# A nanobody against an archaeal nicotinamide-nucleotide adenylyltransferase

The starting design was a nanobody that set all three CDR loops against a patch of strands, helices and loops on an archaeal nicotinamide-nucleotide adenylyltransferase. All structures and binding effects here were computed rather than measured, and may be mistaken.

Target sequence: MKRSKPVSLFIGRFQPFHRGHLSALRWIAARSSKVIVAIGSADKGYEPENPFTSSERIRMVRGQLKDAGLLKKCLIAQVTDVNDNNRWVQHVDANVPKYDMAYSNNALVKRLMRKAGREVGAIPFFKRAVYDATKIRGRMRQGREWQARVPRKVLFVLKRMKAEERVRGL

Starting nanobody: EVQLVESGGGLVQAGGSLGLSCSASGLDFDDAVMGWYRQAPGKQREFVARIFGDIFPEYADTVKGRFTISRDNAKNTVYLQMNSLKPEDTAVYYCSSNSAGFSTYWGQGTLVTVSS

Here is the predicted structure of the unmutated complex.
Amino acid sequence: MKRSKPVSLFIGRFQPFHRGHLSALRWIAARSSKVIVAIGSADKGYEPENPFTSSERIRMVRGQLKDAGLLKKCLIAQVTDVNDNNRWVQHVDANVPKYDMAYSNNALVKRLMRKAGREVGAIPFFKRAVYDATKIRGRMRQGREWQARVPRKVLFVLKRMKAEERVRGL
Amino acid sequence: EVQLVESGGGLVQAGGSLGLSCSASGLDFDDAVMGWYRQAPGKQREFVARIFGDIFPEYADTVKGRFTISRDNAKNTVYLQMNSLKPEDTAVYYCSSNSAGFSTYWGQGTLVTVSS
């Protein structure tokens, strides 16, 4: 008899959700019974490093999960910031369902989860030099091509909200 | 202007069942964590159940196996089915809504009385 797959937490800012995030999420979902996609810094928006609100990021992620056939397996959750690394994991746990395995591309997040005794999984490399949210936002600011770096449903949301204009004005 | 309105409370004999519902307005219901808390006379409000989306219910140990939380996102309504009721379940039951550590909103409560 096969053991049940774990419930996995995938936490990131998704500013914006890009093709690297989608590839990681597909890989995680294949190894999970359910996936909690937690949008970090949910209280941030209209800032240079956090230009998109949580509502906008939810729209991007939900639309792309539906297109990818993953929506029924995933919960989209939100987690606001706390200004105390020692309380951060407890704050996450209070705001998401119980999970068995955590995944993140962020080294600090991984360290905090391990320090709190949470299991942290490894995600395979998915072209990190290309699929990087900071570089995507930079290209928006400079008027350079960024559209191929995001999934089609995310691109639709970013175009309708005039993401380039917002990023340049920040 | 978030409004949470509970209904379904009443008097029931021990061993019986009762279904509660909570209608929500003024919020992004699909994204909210919906829940139920209860407060018996002279006691603090305690967690009963919550549901993340439609696939992650969680329960207090004291009600696990007896109570079932569910939601209908099309109707903006969360439900609590209470089976095998005990006198200890007598309380005012409150609907709750929370999103991501933002404000928690509460309904007015509905009284459930379980007689022996």
């Amino acid at each position: 008899m096969k053991r049940s797959k774990p419930v996995s937490l995938f936490i990131g800012r998704f500013q914006p959700f890009h093709r690297g995030h989608l590839s990681a999420l597909r890989w995680i979902a294949a190894r999970s019974s359910k996936v909690i996609v937690a949008i970090g810094s949910a209280d941030k928006g209209y800032e240079p490093e956090n230009p998109f609100t949580s509502s906008e990021r939810i729209r991007m992620v939900r639309g792309q999960l539906k297109d990818a056939g993953l929506l029924k397996k995933c919960l989209i959750a939100q987690v606001t910031d706390v200004n105390d690394n020692n309380r951060w994991v407890q704050h996450v746990d209070a705001n998401v369902p119980k999970y068995d395995m955590a995944y993140s591309n962020n080294a600090l997040v991984k360290r905090l989860m391990r320090k709190a005794g949470r299991e942290v999984g490894a995600i395979p490399f998915f072209k990190r030099a290309v699929y990087d949210a900071t570089k995507i936002r930079g290209r928006m600011r400079q008027g350079r091509e960024w559209q191929a770096r995001v999934p089609r449903k995310v691109l639709f949301v970013l175009k309708r909200m005039k993401a380039e204009e917002r990023v340049r004005g920040l | 202007e978030v409004q949470l309105v509970e209904s379904g409370g009443g008097l029931v004999q021990a061993g019986g069942s009762l279904g509660l519902s909570c209608s929500a307005s003024g919020l992004d219901f699909d994204d909210a964590v919906m829940g139920w808390y209860r407060q018996a006379p002279g006691k603090q409000r305690e967690f009963v159940a919550r549901i993340f989306g439609d696939i992650f219910p969680e329960y207090a140990d004291t009600v696990k196996g007896r109570f079932t939380i569910s939601r209908d996102n099309a109707k903006n309504t969360v439900y609590l089915q209470m089976n095998s009721l005990k006198p200890e379940d007598t309380a005012v039951y409150y609907c709750s809504s929370n999103s991501a550590g933002f404000s928690t909103y509460w309904g007015q409560g509905t009284l459930v009385t379980v007689s022996s």

Residues are numbered sequentially along each chain, without an antibody numbering scheme. In CDR2, F52 and F56 lay on a hydrophobic surface around target L75 and P97, while R50 and E58 hydrogen-bonded to the target backbone. In CDR1, D31 paired with target R62, and CDR3 ran past target Q78, T80 and N95.

## N to R at position 98

Binder N98, in CDR3, only grazed target N95. With arginine there, the variant ranked about level with the start, which remained the running best. No reliable pose emerged, so contacts could not explain the result.

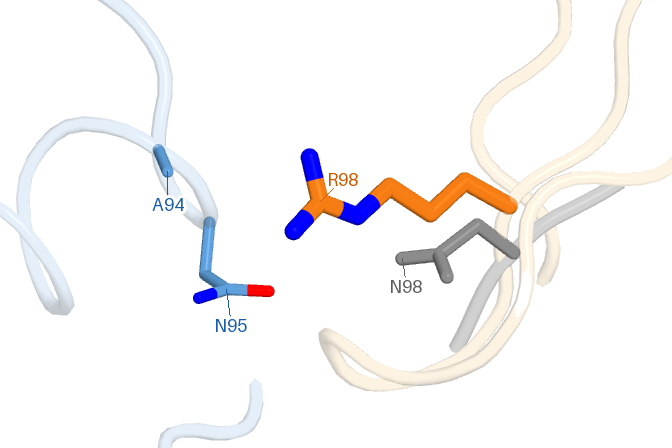
N to R at position 98, with the old side chain gray, the new one orange, and target A94 and N95 blue. Each close-up shows one of several predicted models, with close polar atoms joined by dashes; a bond that most other predictions lack is treated as absent in the text.

## A to G at position 100

Binder A100 rested against target Q78 and hydrogen-bonded through its backbone to target T80. Glycine was expected to enhance affinity greatly, and this variant became the running best. G100 gave up the Q78 packing but added a backbone-to-backbone hydrogen bond with T80. Losing the methyl group probably let the loop settle closer.

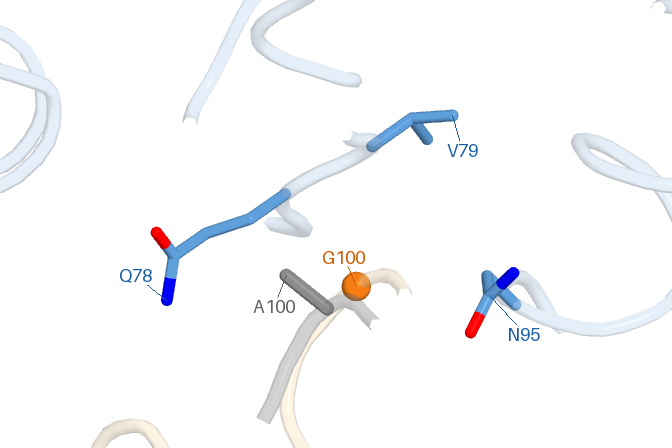
A to G at position 100, beside target Q78, V79 and N95.

## S to D at position 99

Binder S99 made only glancing contact with target Q78. The aspartate variant ranked lower and was dropped. D99 both packed against Q78 and hydrogen-bonded to it, but these gains may not have repaid the cost of stripping water from a carboxylate.

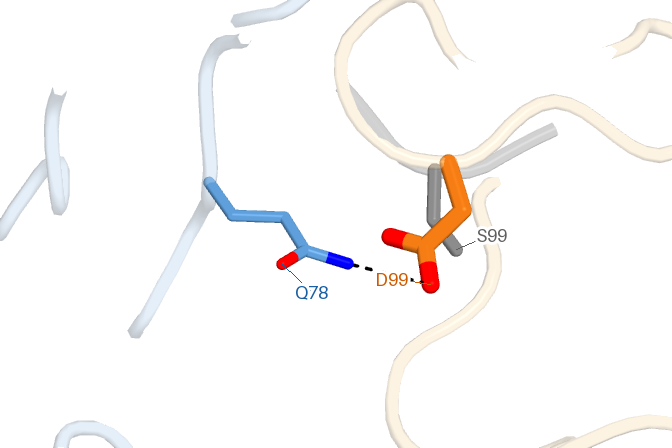
S to D at position 99, with target Q78.

## I to W at position 55

In CDR2, the backbone of I55 hydrogen-bonded to target K34. Tryptophan was inferior by the score, so isoleucine stayed. The indole lay across target K34, C74 and L75, and binder S99 gained a hydrogen bond to target Q78. The backbone bond to K34 was gone, however, which perhaps outweighed the added packing.

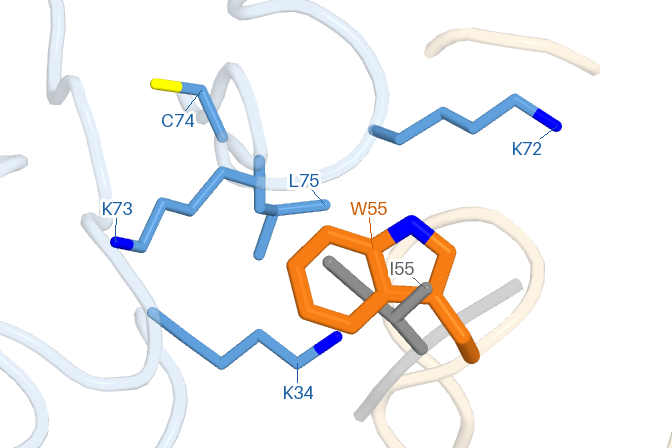
I to W at position 55, near target K34, C74 and L75.

## G to S at position 101

Binder G101 met target N95 through a backbone hydrogen bond. Serine was predicted to reduce affinity sharply and was not kept. It preserved that bond, leaned on target T80 and hydrogen-bonded to target H91 and N95, so the contacts alone did not explain the drop. The loop may have needed a conformation that only glycine adopts easily.

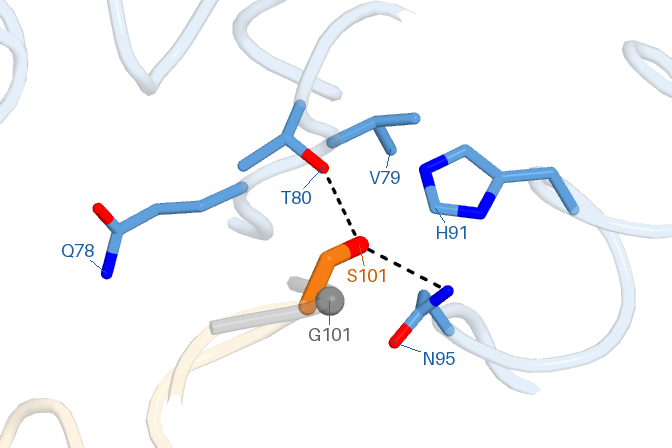
G to S at position 101, among target T80, H91 and N95.

## D to Y at position 31

Binder D31 sat against target I58 and formed a salt bridge with target R62. The tyrosine variant ranked higher and took over as the running best. Y31 kept the I58 contact and hydrogen-bonded to R62, while binder I55 lost its backbone bond to target K34. An aromatic ring plausibly suited the hydrophobic I58 better than a carboxylate had.

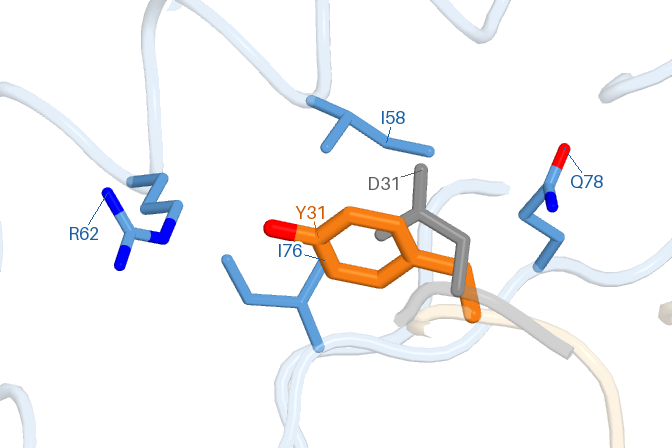
D to Y at position 31, with target I58 and R62.

## F to I at position 52, F to L at position 102, S to R at position 103

Binder F52 lay on target L75, N95, V96 and P97, and binder F102 on target A42, D43 and T80; binder S103 had no lasting partner. Together the substitutions were far inferior by the score and were discarded. The complex could not be placed with confidence. Losing aromatic packing may have hurt, but no single substitution could be blamed.

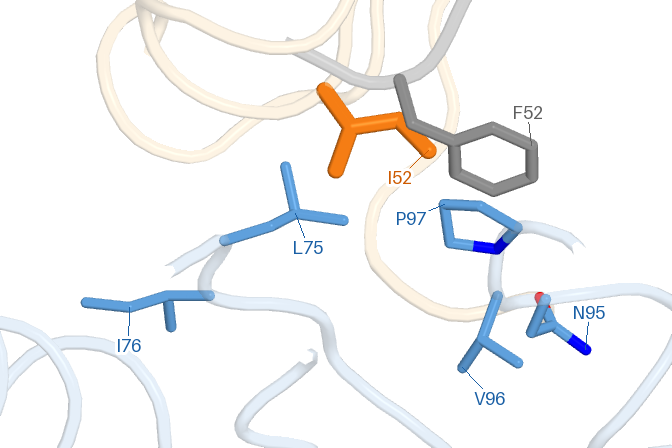
F to I at position 52, with target L75, N95, V96 and P97.

## I to W at position 55, F to W at position 56, F to P at position 102

Binder I55 now rested on target K34. Binder F56 covered target V7, K34, I36, L75 and P97, and binder F102 still met target A42, D43 and T80. The combination was expected to enhance affinity, and all three substitutions were carried forward.

W55 spread over target K34, C74 and L75, W56 kept its predecessor's partners, and P102 touched target H91. Binder R50 gained hydrogen bonds to the backbone of target D93 and V96, and binder E58 packed against target P97. Credit could not be divided. W55 had ranked lower alone, and may have cost less here because the backbone bond to K34 was already lost.

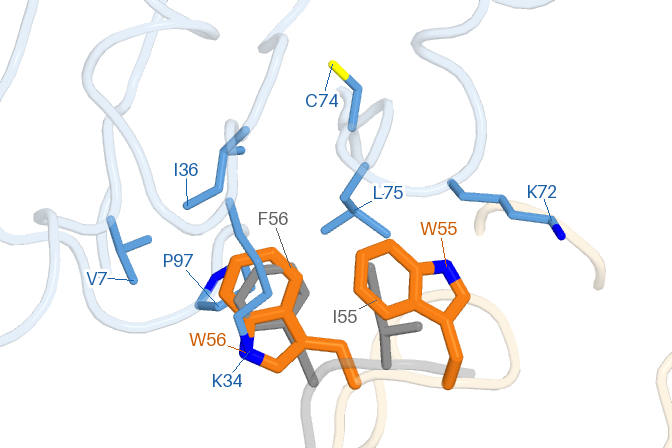
F to W at position 56 and I to W at position 55, against target V7, K34, I36, C74, L75 and P97.

## W to Y at position 55

Binder W55 spanned target K34, C74 and L75. The tyrosine variant ranked lower, leaving the running best unchanged. Y55 made no persistent contact, suggesting that its smaller ring could not cover the same surface.

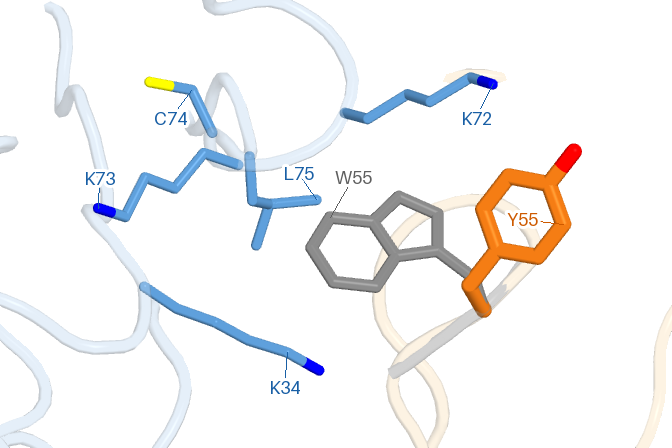
W to Y at position 55, near target K34, C74 and L75.

## W to M at position 55

Methionine next replaced the same indole on target K34, C74 and L75. It was expected to reduce affinity greatly, and tryptophan stayed. M55 found no stable partner; a flexible hydrophobic chain was apparently a poor stand-in for a broad, rigid ring.

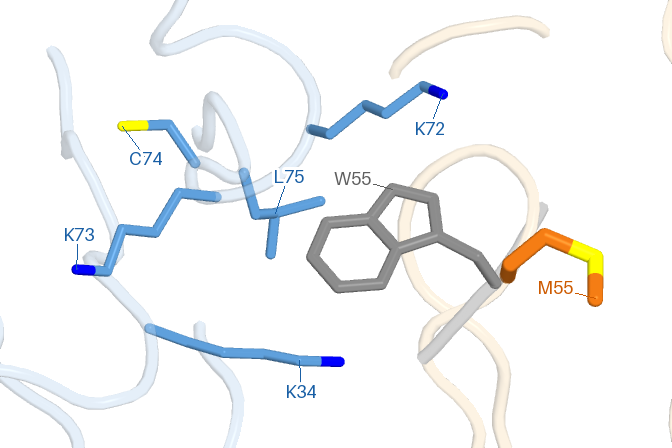
W to M at position 55, beside target K34, C74 and L75.

## V to I at position 33, F to W at position 52, W to F at position 55

Binder V33 brushed target N95, binder F52 lay on target L75, V96 and P97, and binder W55 covered target K34, C74 and L75. This variant ranked far lower and was set aside.

I33 packed against N95 and W52 kept the old partners, but F55 lost steady contact. CDR1 gained interactions with target S55, R62 and Q78. Meanwhile binder R50 lost its hydrogen bonds to target D93 and V96, and binder G100 its bond to target N95. The pattern suggested an unfavorable shift in seating, though its cause was not isolated.

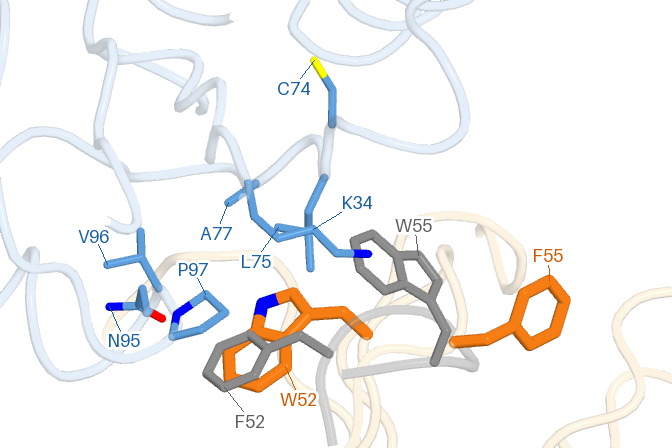
F to W at position 52 and W to F at position 55, with target K34, C74, L75, V96 and P97.

## G to A at position 53

Binder G53 lay just within reach of target L75. Alanine was far inferior by the score and was rejected. A53 made no steady contact, and although binder D54 gained a salt bridge to target R62, binder W55 came off target K34, C74 and L75. The methyl group probably reshaped the CDR2 turn.

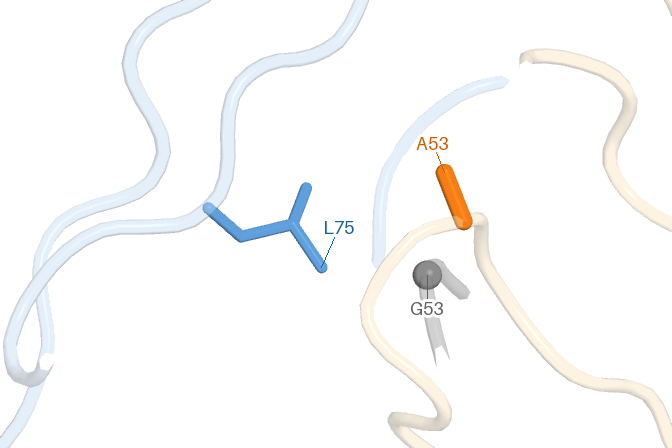
G to A at position 53, with target L75.

## D to E at position 28, F to L at position 52, G to D at position 100

Binder D28 skimmed target S55, and binder F52 rested on target L75, V96 and P97. The backbone of binder G100 hydrogen-bonded to target T80, H91 and N95. The variant was predicted to reduce affinity severely and went no further. Its pose was uncertain. Aspartate might have crowded the close approach of CDR3, but the three effects could not be separated.

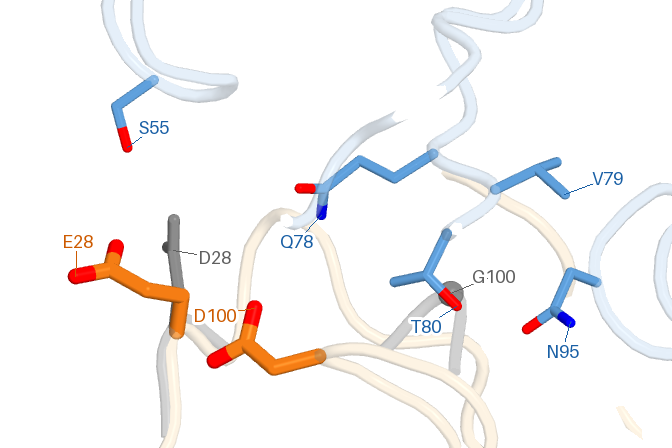
G to D at position 100 and D to E at position 28, laid onto the earlier design's pose, with target S55, Q78, T80 and N95.

## N to R at position 98, in a later background

Binder N98 still made only marginal contact with target N95. This time arginine was superior by the score and joined the running best. R98 lay against target A94 and hydrogen-bonded to its backbone and to N95, while binder R50 let go of target D93. Since this substitution had been neutral at the start, the intervening changes had probably positioned CDR3 to use the longer side chain.

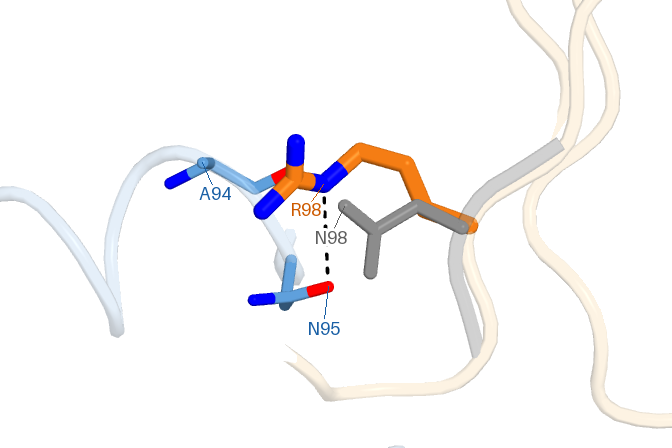
N to R at position 98, beside target A94 and N95.

## F to L at position 52

Binder F52, seated on target L75, V96 and P97, was now changed alone. Leucine ranked far lower, so phenylalanine remained. L52 touched target L75, A77 and P97 but not V96. Binder V33 gained contact with target N95, while binder W56 lost target L75. The phenyl ring seemed both to fill this site and to support the neighboring packing.

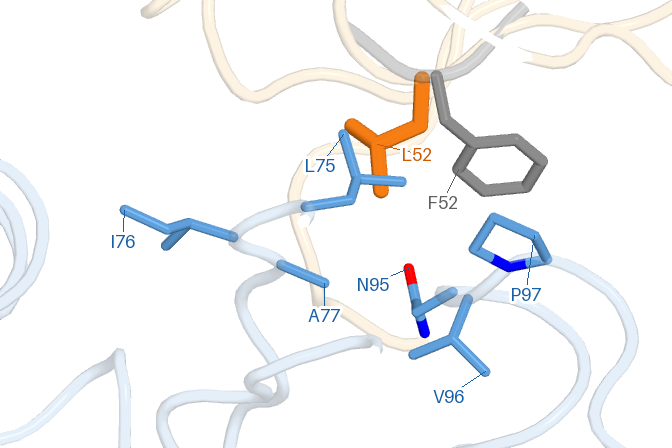
F to L at position 52, among target L75, A77, V96 and P97.

## The overall best and what the target wants

The best design came from the second test of N to R at position 98. It carried Y31, W55, W56, R98, G100 and P102, ranked far higher than the start, and had a confidently predicted interface.

Final nanobody: EVQLVESGGGLVQAGGSLGLSCSASGLDFDYAVMGWYRQAPGKQREFVARIFGDWWPEYADTVKGRFTISRDNAKNTVYLQMNSLKPEDTAVYYCSSRSGGPSTYWGQGTLVTVSS

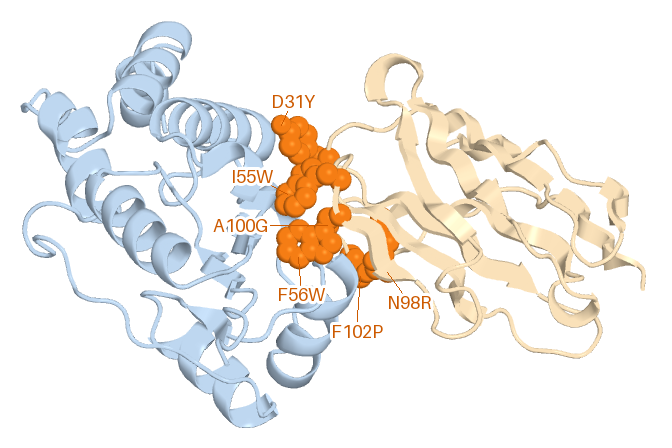
The final complex, with the target pale blue, the binder pale orange, and side chains that differ from the start as orange spheres.

The predictions favored an aromatic CDR2 over the target surface around K34, L75 and P97, with phenylalanine at binder position 52 and tryptophan at 55. The latter preference held in the background containing W56 and P102, neither of which was tested alone. In CDR3 they favored glycines at 100 and 101, whose backbones hydrogen-bonded around target T80, H91 and N95. Around this core, they favored tyrosine at 31 against target I58 and, in the later background, arginine at 98 against target A94 and N95. Binder R50 and E58, never varied, supplied hydrogen bonds to the target backbone.

The predictions argued against side chains at binder positions 53 and 101, aspartate at 99, leucine at 52, and smaller replacements for W55 once it was seated. Added contacts alone were no guarantee of a higher rank, particularly where existing packing or backbone hydrogen bonds were lost.